The starting design is a nanobody, a single antibody domain, directed at an Hpt domain-containing protein from Hyphomicrobiales.

Target sequence: MAAFNIACEAPDSGPTPRPSGDRPIDLVHLAKQTGGDKNLEAEVLTIFAKQIRKAVHELPGLSGNAQVRLAHTIAGSAKGVGAFEVARTAEAIENKPGQARLLTAFTKAVVSVDSFIIGLNR

Starting nanobody: QVQLQESGGGLVQAGGSLRLSCVASGRIPSGAFMVWFRQAPGKERKFVAAINSWGSSYAESVKGRFTISRDNAKNTVHLQMNSLKPEDTAVYYCHSVDLQTFAKYWGKGTQVTVSS

The two are predicted to dock like this:
């Protein structure tokens, strides 16, 4: 959600498509969650990156309820940090486990987020 | 509402060790972050270490010397501090952040003083 006032979007008269440069993590969301503490944000993202890298490795070898449970956990964590595409693709796996196309979509979302987090640490 | 209580602070000579504990009065979900911060007099509060169920992270200044750990059964997080330096002197605060529920809690802090 756009911040109101100084950072507010200009008035617009219709639906505004999101810019093609939408980031893989909603940093405004993350700032609200961490109380604006930049050091905490960075460290939370570092731990989240470890989590999603491990998930990409582990999910294909899981089946049934185990895959659903891990996907559910990742979706929650991703929503928490503002990585909403990772959350969406994890939810898809949760709803329909064992689908290679969904695992591929999840992996692409994770790579995008991981690259973004690496870029923030530079 | 959860309350956090730190303990284990005190006076120690440089090169010594201390173990801080932070006990939560209620259950903190394992996915929630438990964090140690520290604040020297007149300085900004600085990140020290964080942990959740998926991993841990450390400020560069404490890597290799400090270890964060969590005992979910006891609702406790610990900070093992080895090879202490006078620069580690600060009030150490425990902090909990649950990103899914927005719950955030702070402890009252425990003093660590490292004499040269």
């Amino acid at each position: 959600m756009a911040a109101f006032n100084i950072a507010c979007e200009a008035p617009d008269s219709g639906p505004t498509p999101r810019p093609s440069g939408d980031r893989p993590i909603d940093l405004v969301h993350l700032a609200k969650q961490t109380g604006g503490d930049k050091n905490l944000e960075a460290e939370v993202l570092t731990i989240f990156a470890k989590q999603i890298r491990k998930a990409v490795h582990e999910l294909p070898g899981l089946s049934g309820n185990a895959q659903v449970r891990l996907a559910h956990t990742i979706a929650g964590s991703a929503k928490g940090v503002g990585a909403f595409e990772v959350a969406r693709t994890a939810e898809a796996i949760e709803n329909k486990p064992g689908q290679a196309r969904l695992l591929t979509a999840f992996t692409k979302a994770v790579v995008s987020v991981d690259s973004f987090i690496i870029g923030l640490n530079r | 509402q959860v309350q956090l209580q730190e303990s284990g602070g005190g006076l120690v000579q440089a090169g010594g060790s201390l173990r801080l504990s932070c006990v939560a009065s209620g259950r903190i979900p394992s996915g929630a972050f438990m964090v140690w911060f520290r604040q020297a007099p007149g300085k900004e509060r600085k990140f020290v270490a964080a942990i959740n169920s998926w991993g841990s992270s450390y400020a560069e200044s404490v890597k290799g010397r400090f270890t964060i750990s969590r005992d979910n059964a006891k609702n406790t997080v610990h900070l093992q501090m080895n090879s202490l330096k006078p620069e580690d002197t600060a009030v150490y605060y425990c902090h909990s952040v649950d990103l899914q529920t927005f719950a955030k809690y702070w402890g009252k802090g425990t003093q660590v003083t490292v004499s040269s």

Residues are numbered sequentially along each chain, without an antibody numbering scheme. All structures and binding effects here come from computation, and none is an experimental result.

The nanobody sits against a mostly helical surface, using its three binding loops (CDRs) and part of its framework. Phe33 and Val35 of CDR1 cover the target's hydrophobic Val44, Ile47 and Leu40, while framework Phe37 and Phe47 meet the target's Asp37 and Glu43. In CDR2, Trp54 lies against target Gln51, Lys54, Leu70 and Thr73, and Ser56 and Ser57 hydrogen-bond to target Lys50 and Glu43. CDR3 reaches the target's Gln33, Gly76, Gly80 and Val81.

Each design is compared with its parent sequence, the best one up to that point.

## Design 1

What does F33Y in CDR1 do? It is predicted to strengthen binding, and becomes the parent sequence. Tyrosine keeps phenylalanine's ring against target Val44 and Ile47 and adds a hydroxyl, for which no hydrogen bond appears. In CDR3, Lys104 gains contact with target Thr34, so the benefit may come from slightly different seating.

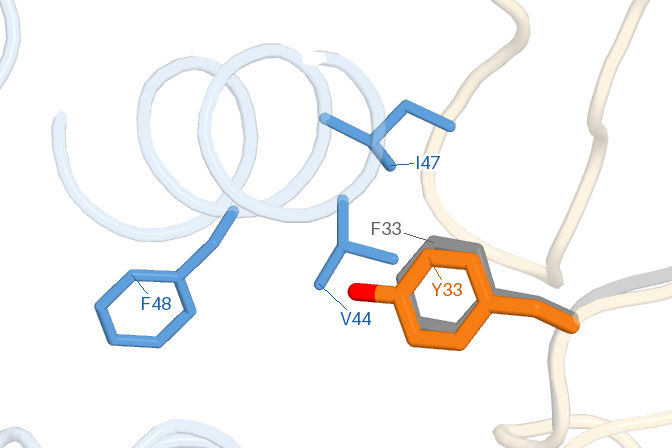
F33Y beside target Val44, Ile47 and Phe48, with the old side chain gray, the new one orange and target residues blue. Throughout, dashed lines are the polar contacts of just the one model drawn; some don't hold up in repeat predictions, and the text doesn't count them.

## Design 2

How does N52S in CDR2 fare? Predicted affinity decreases sharply. Asn52 only grazes target Ile47, yet with serine the model cannot place the nanobody reliably. So light a contact does not explain the loss; asparagine may help hold CDR2 in shape.

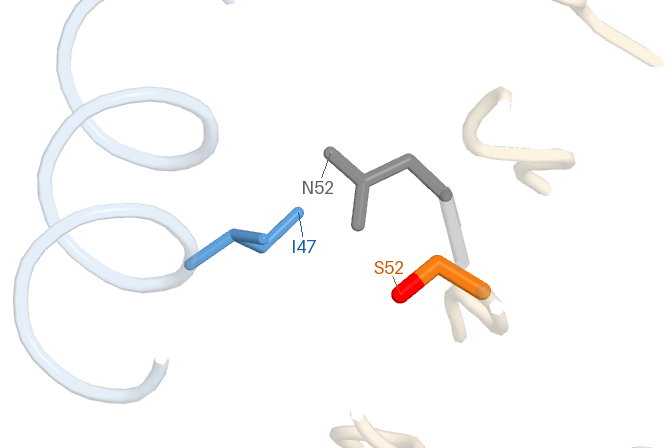
N52S with target Ile47.

## Design 3

What follows from Y33I in CDR1? The design is predicted to bind much worse. Isoleucine still meets target Val44 and Ile47, and CDR3 gains contacts, but the nanobody's Val35, Phe37 and Ser57 lose their packing against target Leu40, Asp37 and Glu43, respectively. A shorter, branched side chain seems unable to seat the surrounding interface as the ring does.

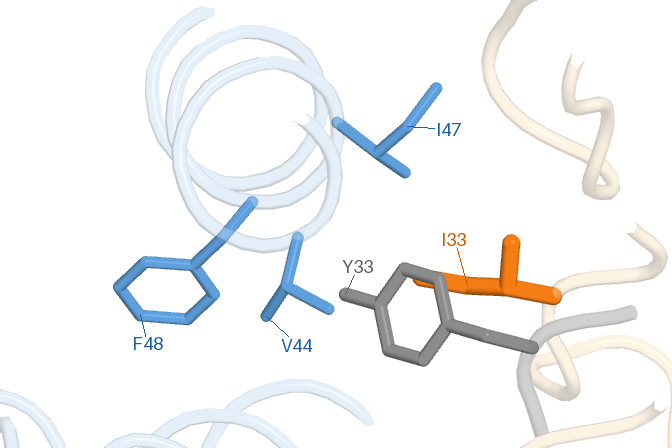
Y33I with target Val44, Ile47 and Phe48.

## Design 4

What is the effect of G55D in CDR2? It is predicted to weaken binding greatly. Gly55 brushes target Ile47, whereas aspartate lies loosely near target Lys50 and Lys54, and the whole nanobody shifts. Its Trp54 gains a backbone hydrogen bond to target Lys54, but its Tyr33, Val35 and Phe37 lose target Val44, Leu40 and Asp37. The loop may need glycine's small size or backbone freedom.

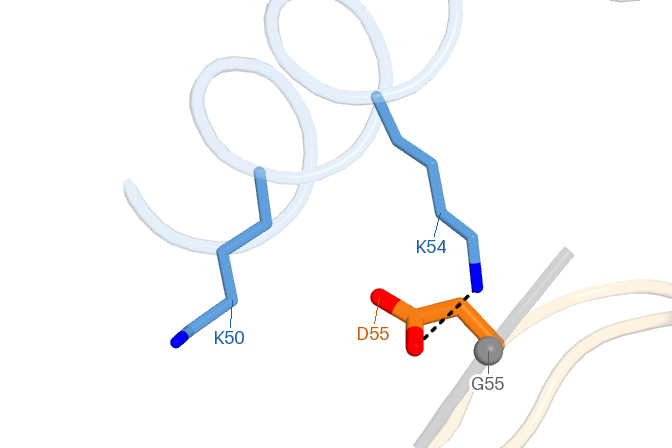
G55D with target Lys50 and Lys54, the old binder superimposed on the new pose.

## Design 5

How do L99W, F102S and K104Q work together in CDR3? The design scores far below the parent sequence in the model, and has no dependable placement. In the parent, all three residues touch target Gln33, Leu99 and Lys104 through hydrogen bonds, and Leu99 also fits against target Gly80 and Val81. Tryptophan may be too bulky there, but the mutations cannot be judged separately.

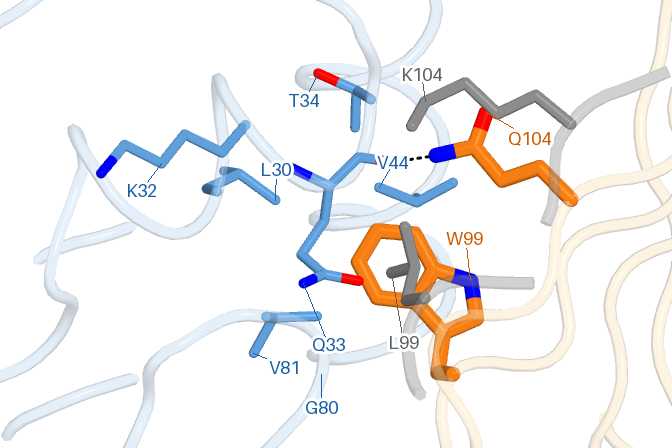
L99W and K104Q with nearby target residues, including Gln33, Thr34, Gly80 and Val81.

## Design 6

What happens with Y33W in CDR1? Predicted affinity falls steeply, and the model settles on no clear binding arrangement. The larger double ring probably cannot fit where tyrosine meets target Val44 and Ile47. Taken with isoleucine, this suggests that the site selects for shape as well as hydrophobicity.

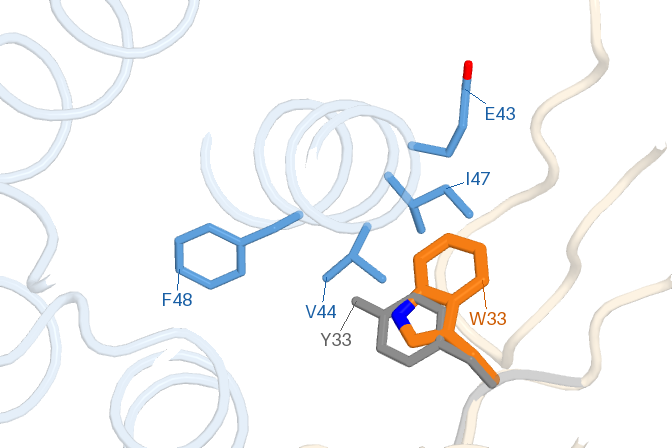
Y33W overlaid on the earlier design's pose, with target Glu43, Val44, Ile47 and Phe48.

## Design 7

What comes of combining Y33E, S57D and V97F, one in each CDR? They are predicted to weaken binding severely, leaving the pose uncertain. Glu33 would bring charge to the target's hydrophobic Val44 and Ile47, and Asp57 would face the like-charged target Glu43, serine's hydrogen-bond partner. Phe97 adds bulk where valine lightly touches target Gln33 and Leu40. Any of these could contribute.

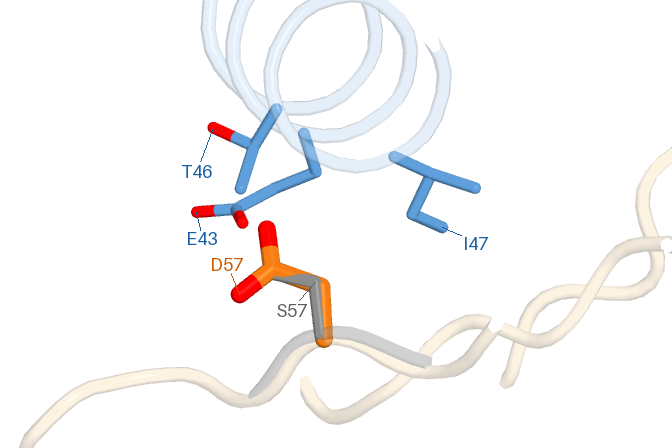
S57D overlaid on the earlier design's pose, with target Glu43, Thr46 and Ile47.

## Design 8

Where does F102G in CDR3 leave the design? It is predicted to bind better, and becomes the parent sequence. Phenylalanine rests against target Gln33, which glycine only skims, while the nanobody's Lys104 gains contact with target Gly35. Removing the ring may let the loop settle more comfortably, outweighing the contact given up.

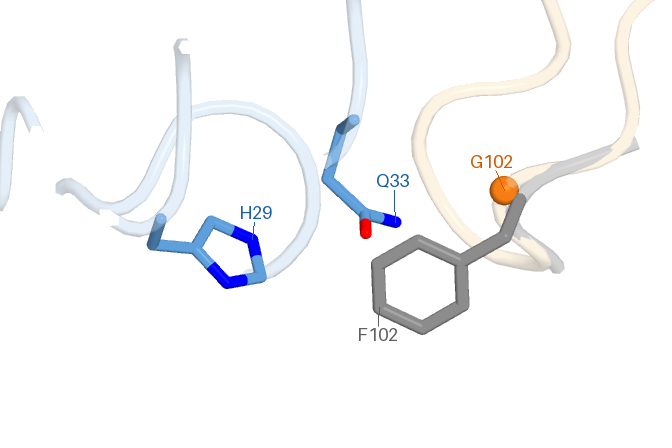
F102G with target His29 and Gln33.

## Design 9

How does the set Y33T, S56A and T101S, spanning the three CDRs, compare? It is predicted to bind far worse, with no trustworthy pose. Thr33 lacks the ring that covers target Val44 and Ile47. Ser56 bonds to target Lys50 through backbone, which alanine could retain, and Thr101 hardly meets target Gln33. The missing ring is the likeliest cause, though it is not isolated.

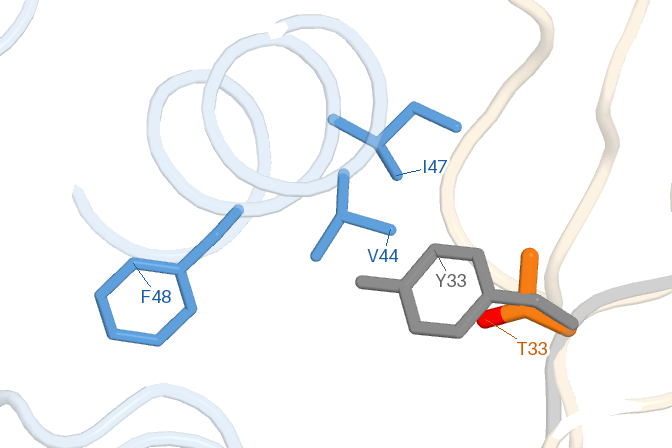
Y33T overlaid on the earlier design's pose, with target Val44, Ile47 and Phe48.

## Design 10

What do A32T in CDR1, S53A in CDR2 and Q100E in CDR3 do together? Predicted affinity increases, and all three pass into the parent sequence. Nanobody positions 32 and 53 have no lasting target contact before or after, and glutamate lies against target Gly76 as glutamine does. The contacts do not account for the gain, and no single mutation can be credited.

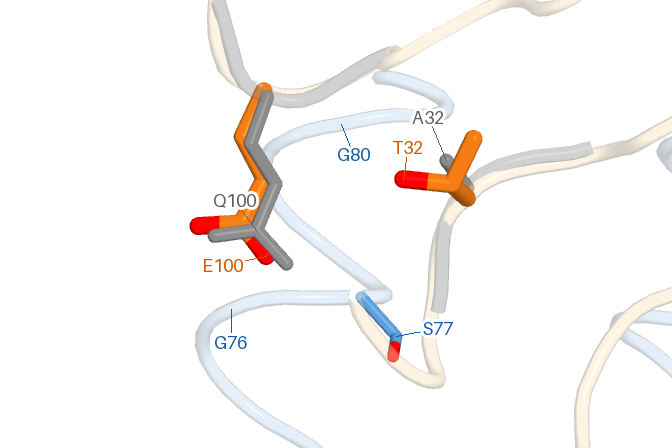
Q100E and A32T with target Gly76, Ser77 and Gly80.

## Design 11

What does K104Q in CDR3 do by itself? It is predicted to weaken binding. Glutamine forms a hydrogen bond to the backbone of target Gln33 but gives up lysine's contact with target Gly35. Lysine's reach or positive charge may matter here, since positive groups often pair well with the exposed carbonyls at the end of a helix.

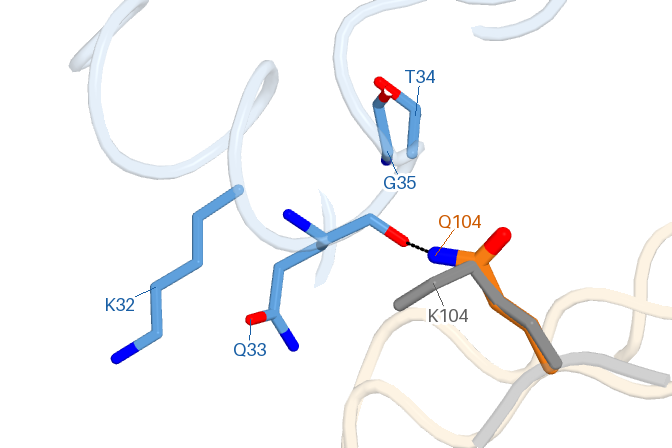
K104Q with target Lys32, Gln33, Thr34 and Gly35.

## Design 12

How does T101S in CDR3 fare alone? Predicted affinity is about the same, so the parent sequence stays. Both residues make only glancing contact with target Gln33, and threonine's extra methyl seems to add little. This also makes T101S an unlikely cause of the loss in design 9.

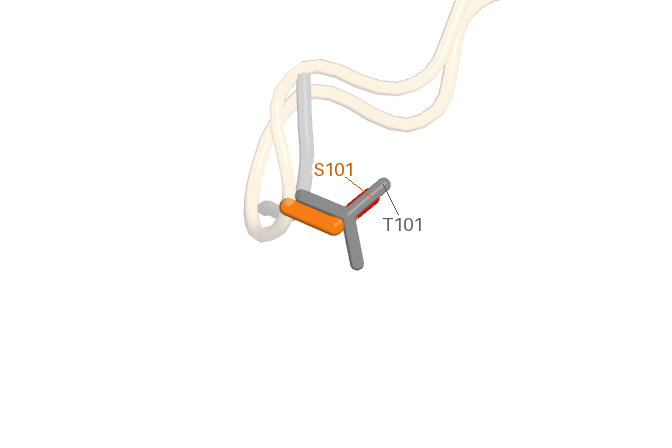
T101S, with no target residue near enough to be drawn.

## Design 13

What is the result of W54S in CDR2? The design is predicted to bind worse. Tryptophan spans target Gln51 and Thr73, whereas serine stays against Gln51 and hydrogen-bonds to it but loses Thr73. The new bond apparently cannot replace the surface that the broad ring covers.

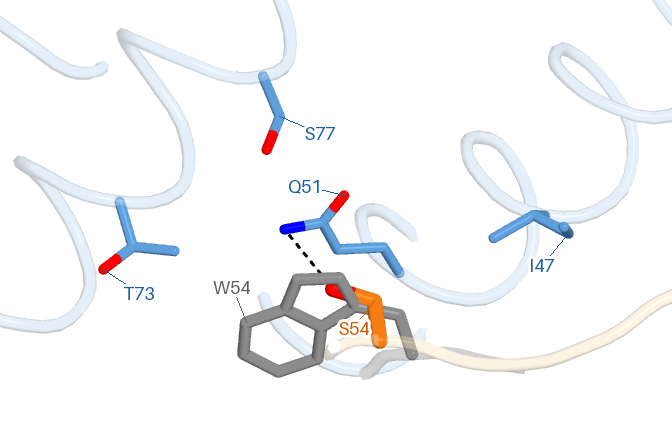
W54S with target Ile47, Gln51, Thr73 and Ser77.

## Design 14

What does G55D in CDR2 do in the present parent sequence? Predicted affinity again decreases sharply. In place of glycine's light touch on target Ile47, aspartate now presses against target Lys50 and forms a salt bridge with target Lys54. However, framework Phe37 and Phe47 both lose target Leu40. In both backgrounds, Asp55 costs the nanobody contact with Leu40, which suggests that this side chain disturbs the wider fit.

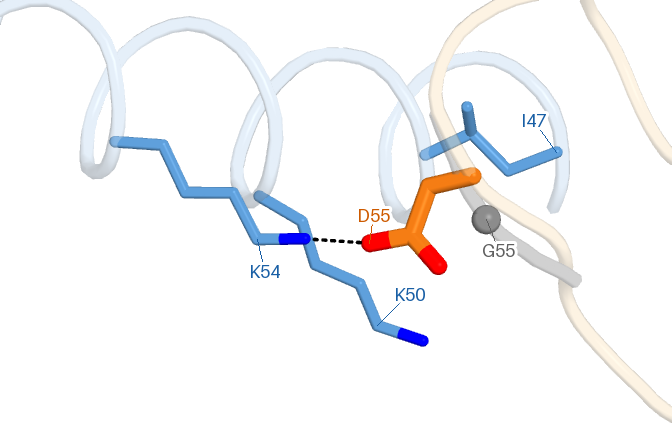
G55D with target Ile47, Lys50 and Lys54.

## Design 15

What happens when CDR3 takes V97I, L99E and G102H? The design is predicted to bind much worse, and its placement is unresolved. Glu99 would put a charge where leucine fits against target Gln33, Gly80 and Val81. Ile97 and His102 enlarge residues that only brush the target around Gln33. Losing leucine is a plausible cause, shared with design 5, but neither design tests it alone.

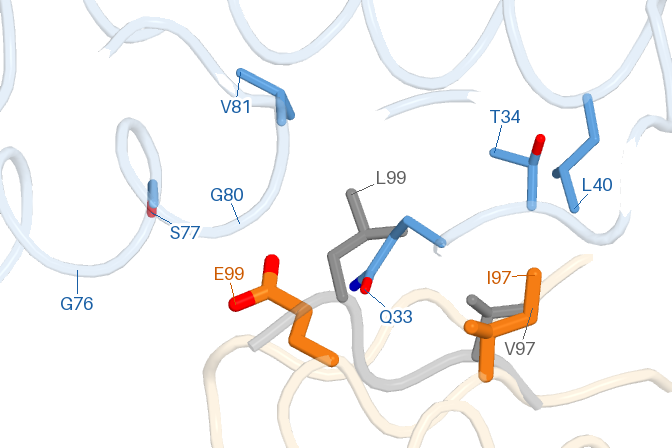
L99E and V97I with nearby target residues, including Gln33, Leu40, Gly80 and Val81.

## Design 16

How does Y58Q in CDR2 fare alongside E100M and K104R in CDR3? Predicted binding is essentially unchanged, and the parent sequence is kept. Gln58 grazes target Glu43 as tyrosine does, and methionine trades glutamate's contact with target Gly76 for target Lys79. Arginine keeps the positive charge and target Gly35, adding contact with target Thr34 and hydrogen bonds to the backbone of target Lys32 and Gln33. These additions bring no net gain, though opposing effects could be cancelling.

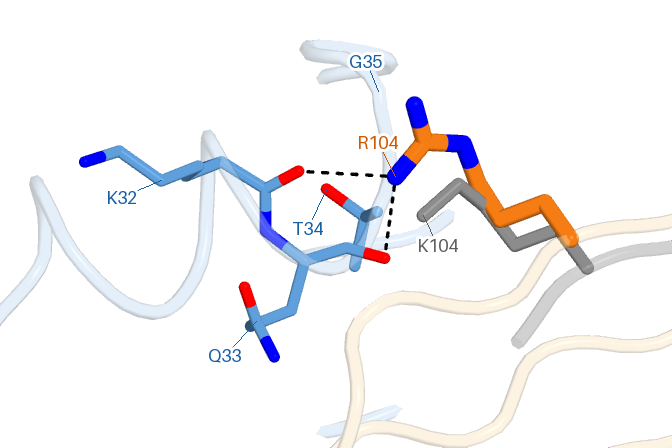
K104R with target Lys32, Gln33, Thr34 and Gly35.

## Design 17

What follows from restoring three starting residues with Y33F, E100Q and G102F? The design scores far below the parent sequence in predicted binding. Phe33 still covers target Val44 and Ile47, Gln100 adds a hydrogen bond to the backbone of target Gly76, and Phe102 returns to target Gln33, but the nanobody's Lys104 loses target Gly35. The result agrees with designs 1 and 8, although the share of Glu100 remains unknown.

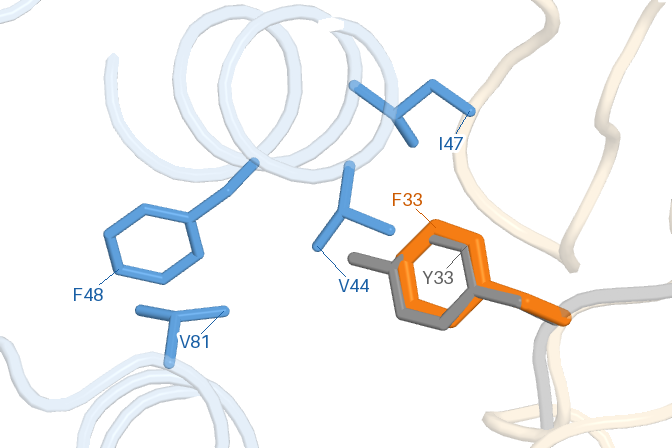
Y33F with target Val44, Ile47, Phe48 and Val81.

## Design 18

What do S30D and G31T in CDR1 do with A103D in CDR3? They are predicted to strengthen binding, and all are carried forward. Thr31 lightly touches target Thr73 and Ser77, where glycine has no steady partner. Nanobody positions 30 and 103 lack persistent target contacts before and after. Loop shape or overall charge may contribute, but the contacts explain little and the individual effects are unknown.

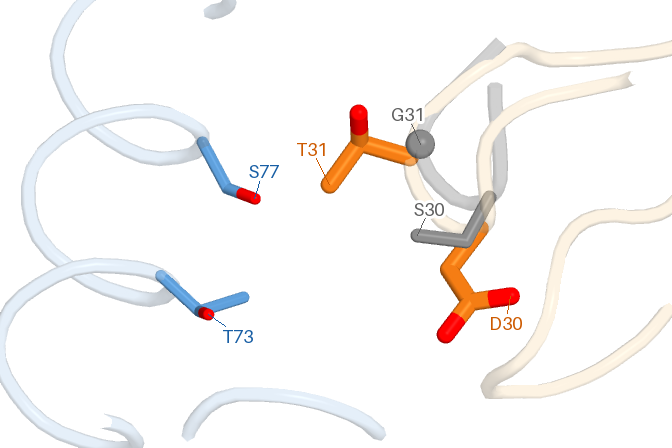
G31T and S30D with target Thr73 and Ser77.

## The resulting nanobody

Design 18 is the best overall. It carries S30D, G31T, A32T, F33Y, S53A, Q100E, F102G and A103D, has a confidently modelled interface, and is predicted to bind far better than the starting design.

Final nanobody: QVQLQESGGGLVQAGGSLRLSCVASGRIPDTTYMVWFRQAPGKERKFVAAINAWGSSYAESVKGRFTISRDNAKNTVHLQMNSLKPEDTAVYYCHSVDLETGDKYWGKGTQVTVSS

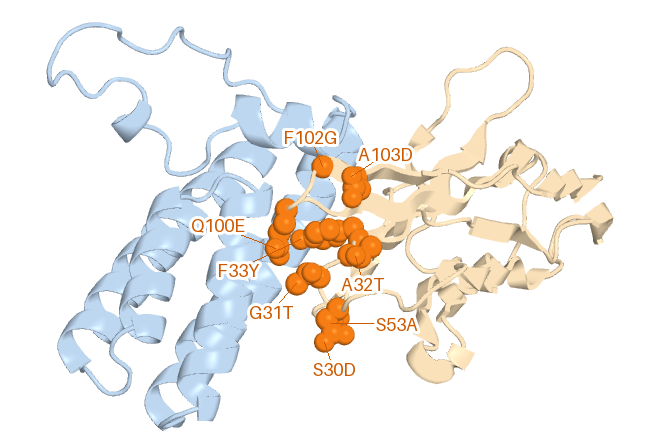
The whole final complex, with the target pale blue, the nanobody pale orange and side chains that differ from the start shown as orange spheres.

## What this target wants

The predictions favor a single aromatic ring at nanobody position 33, preferably tyrosine, over target Val44 and Ile47. Beside it, hydrophobic Val35, Phe37 and Phe47 cover target Leu40. These three are never mutated, but designs that lose their Leu40 contacts fare badly.

In CDR2, the predictions favor Asn52, the broad ring of Trp54 across target Gln51 and Thr73, and glycine at 55. Ser56 and Ser57 supply hydrogen bonds to target Lys50 and Glu43, though neither is tested alone.

In CDR3, the favored designs keep hydrophobic Leu99 against target Gln33, Gly80 and Val81, a preference inferred only from combined mutations. They have glycine at 102 and a long, positive side chain at 104, near target Gln33 to Gly35. Position 101 accepts threonine or serine.

The predictions argue against branched or oversized residues at 33, serine at 52 or 54, aspartate at 55 and glutamine at 104. On this surface, a new hydrogen bond or salt bridge tends not to repay the loss of close packing.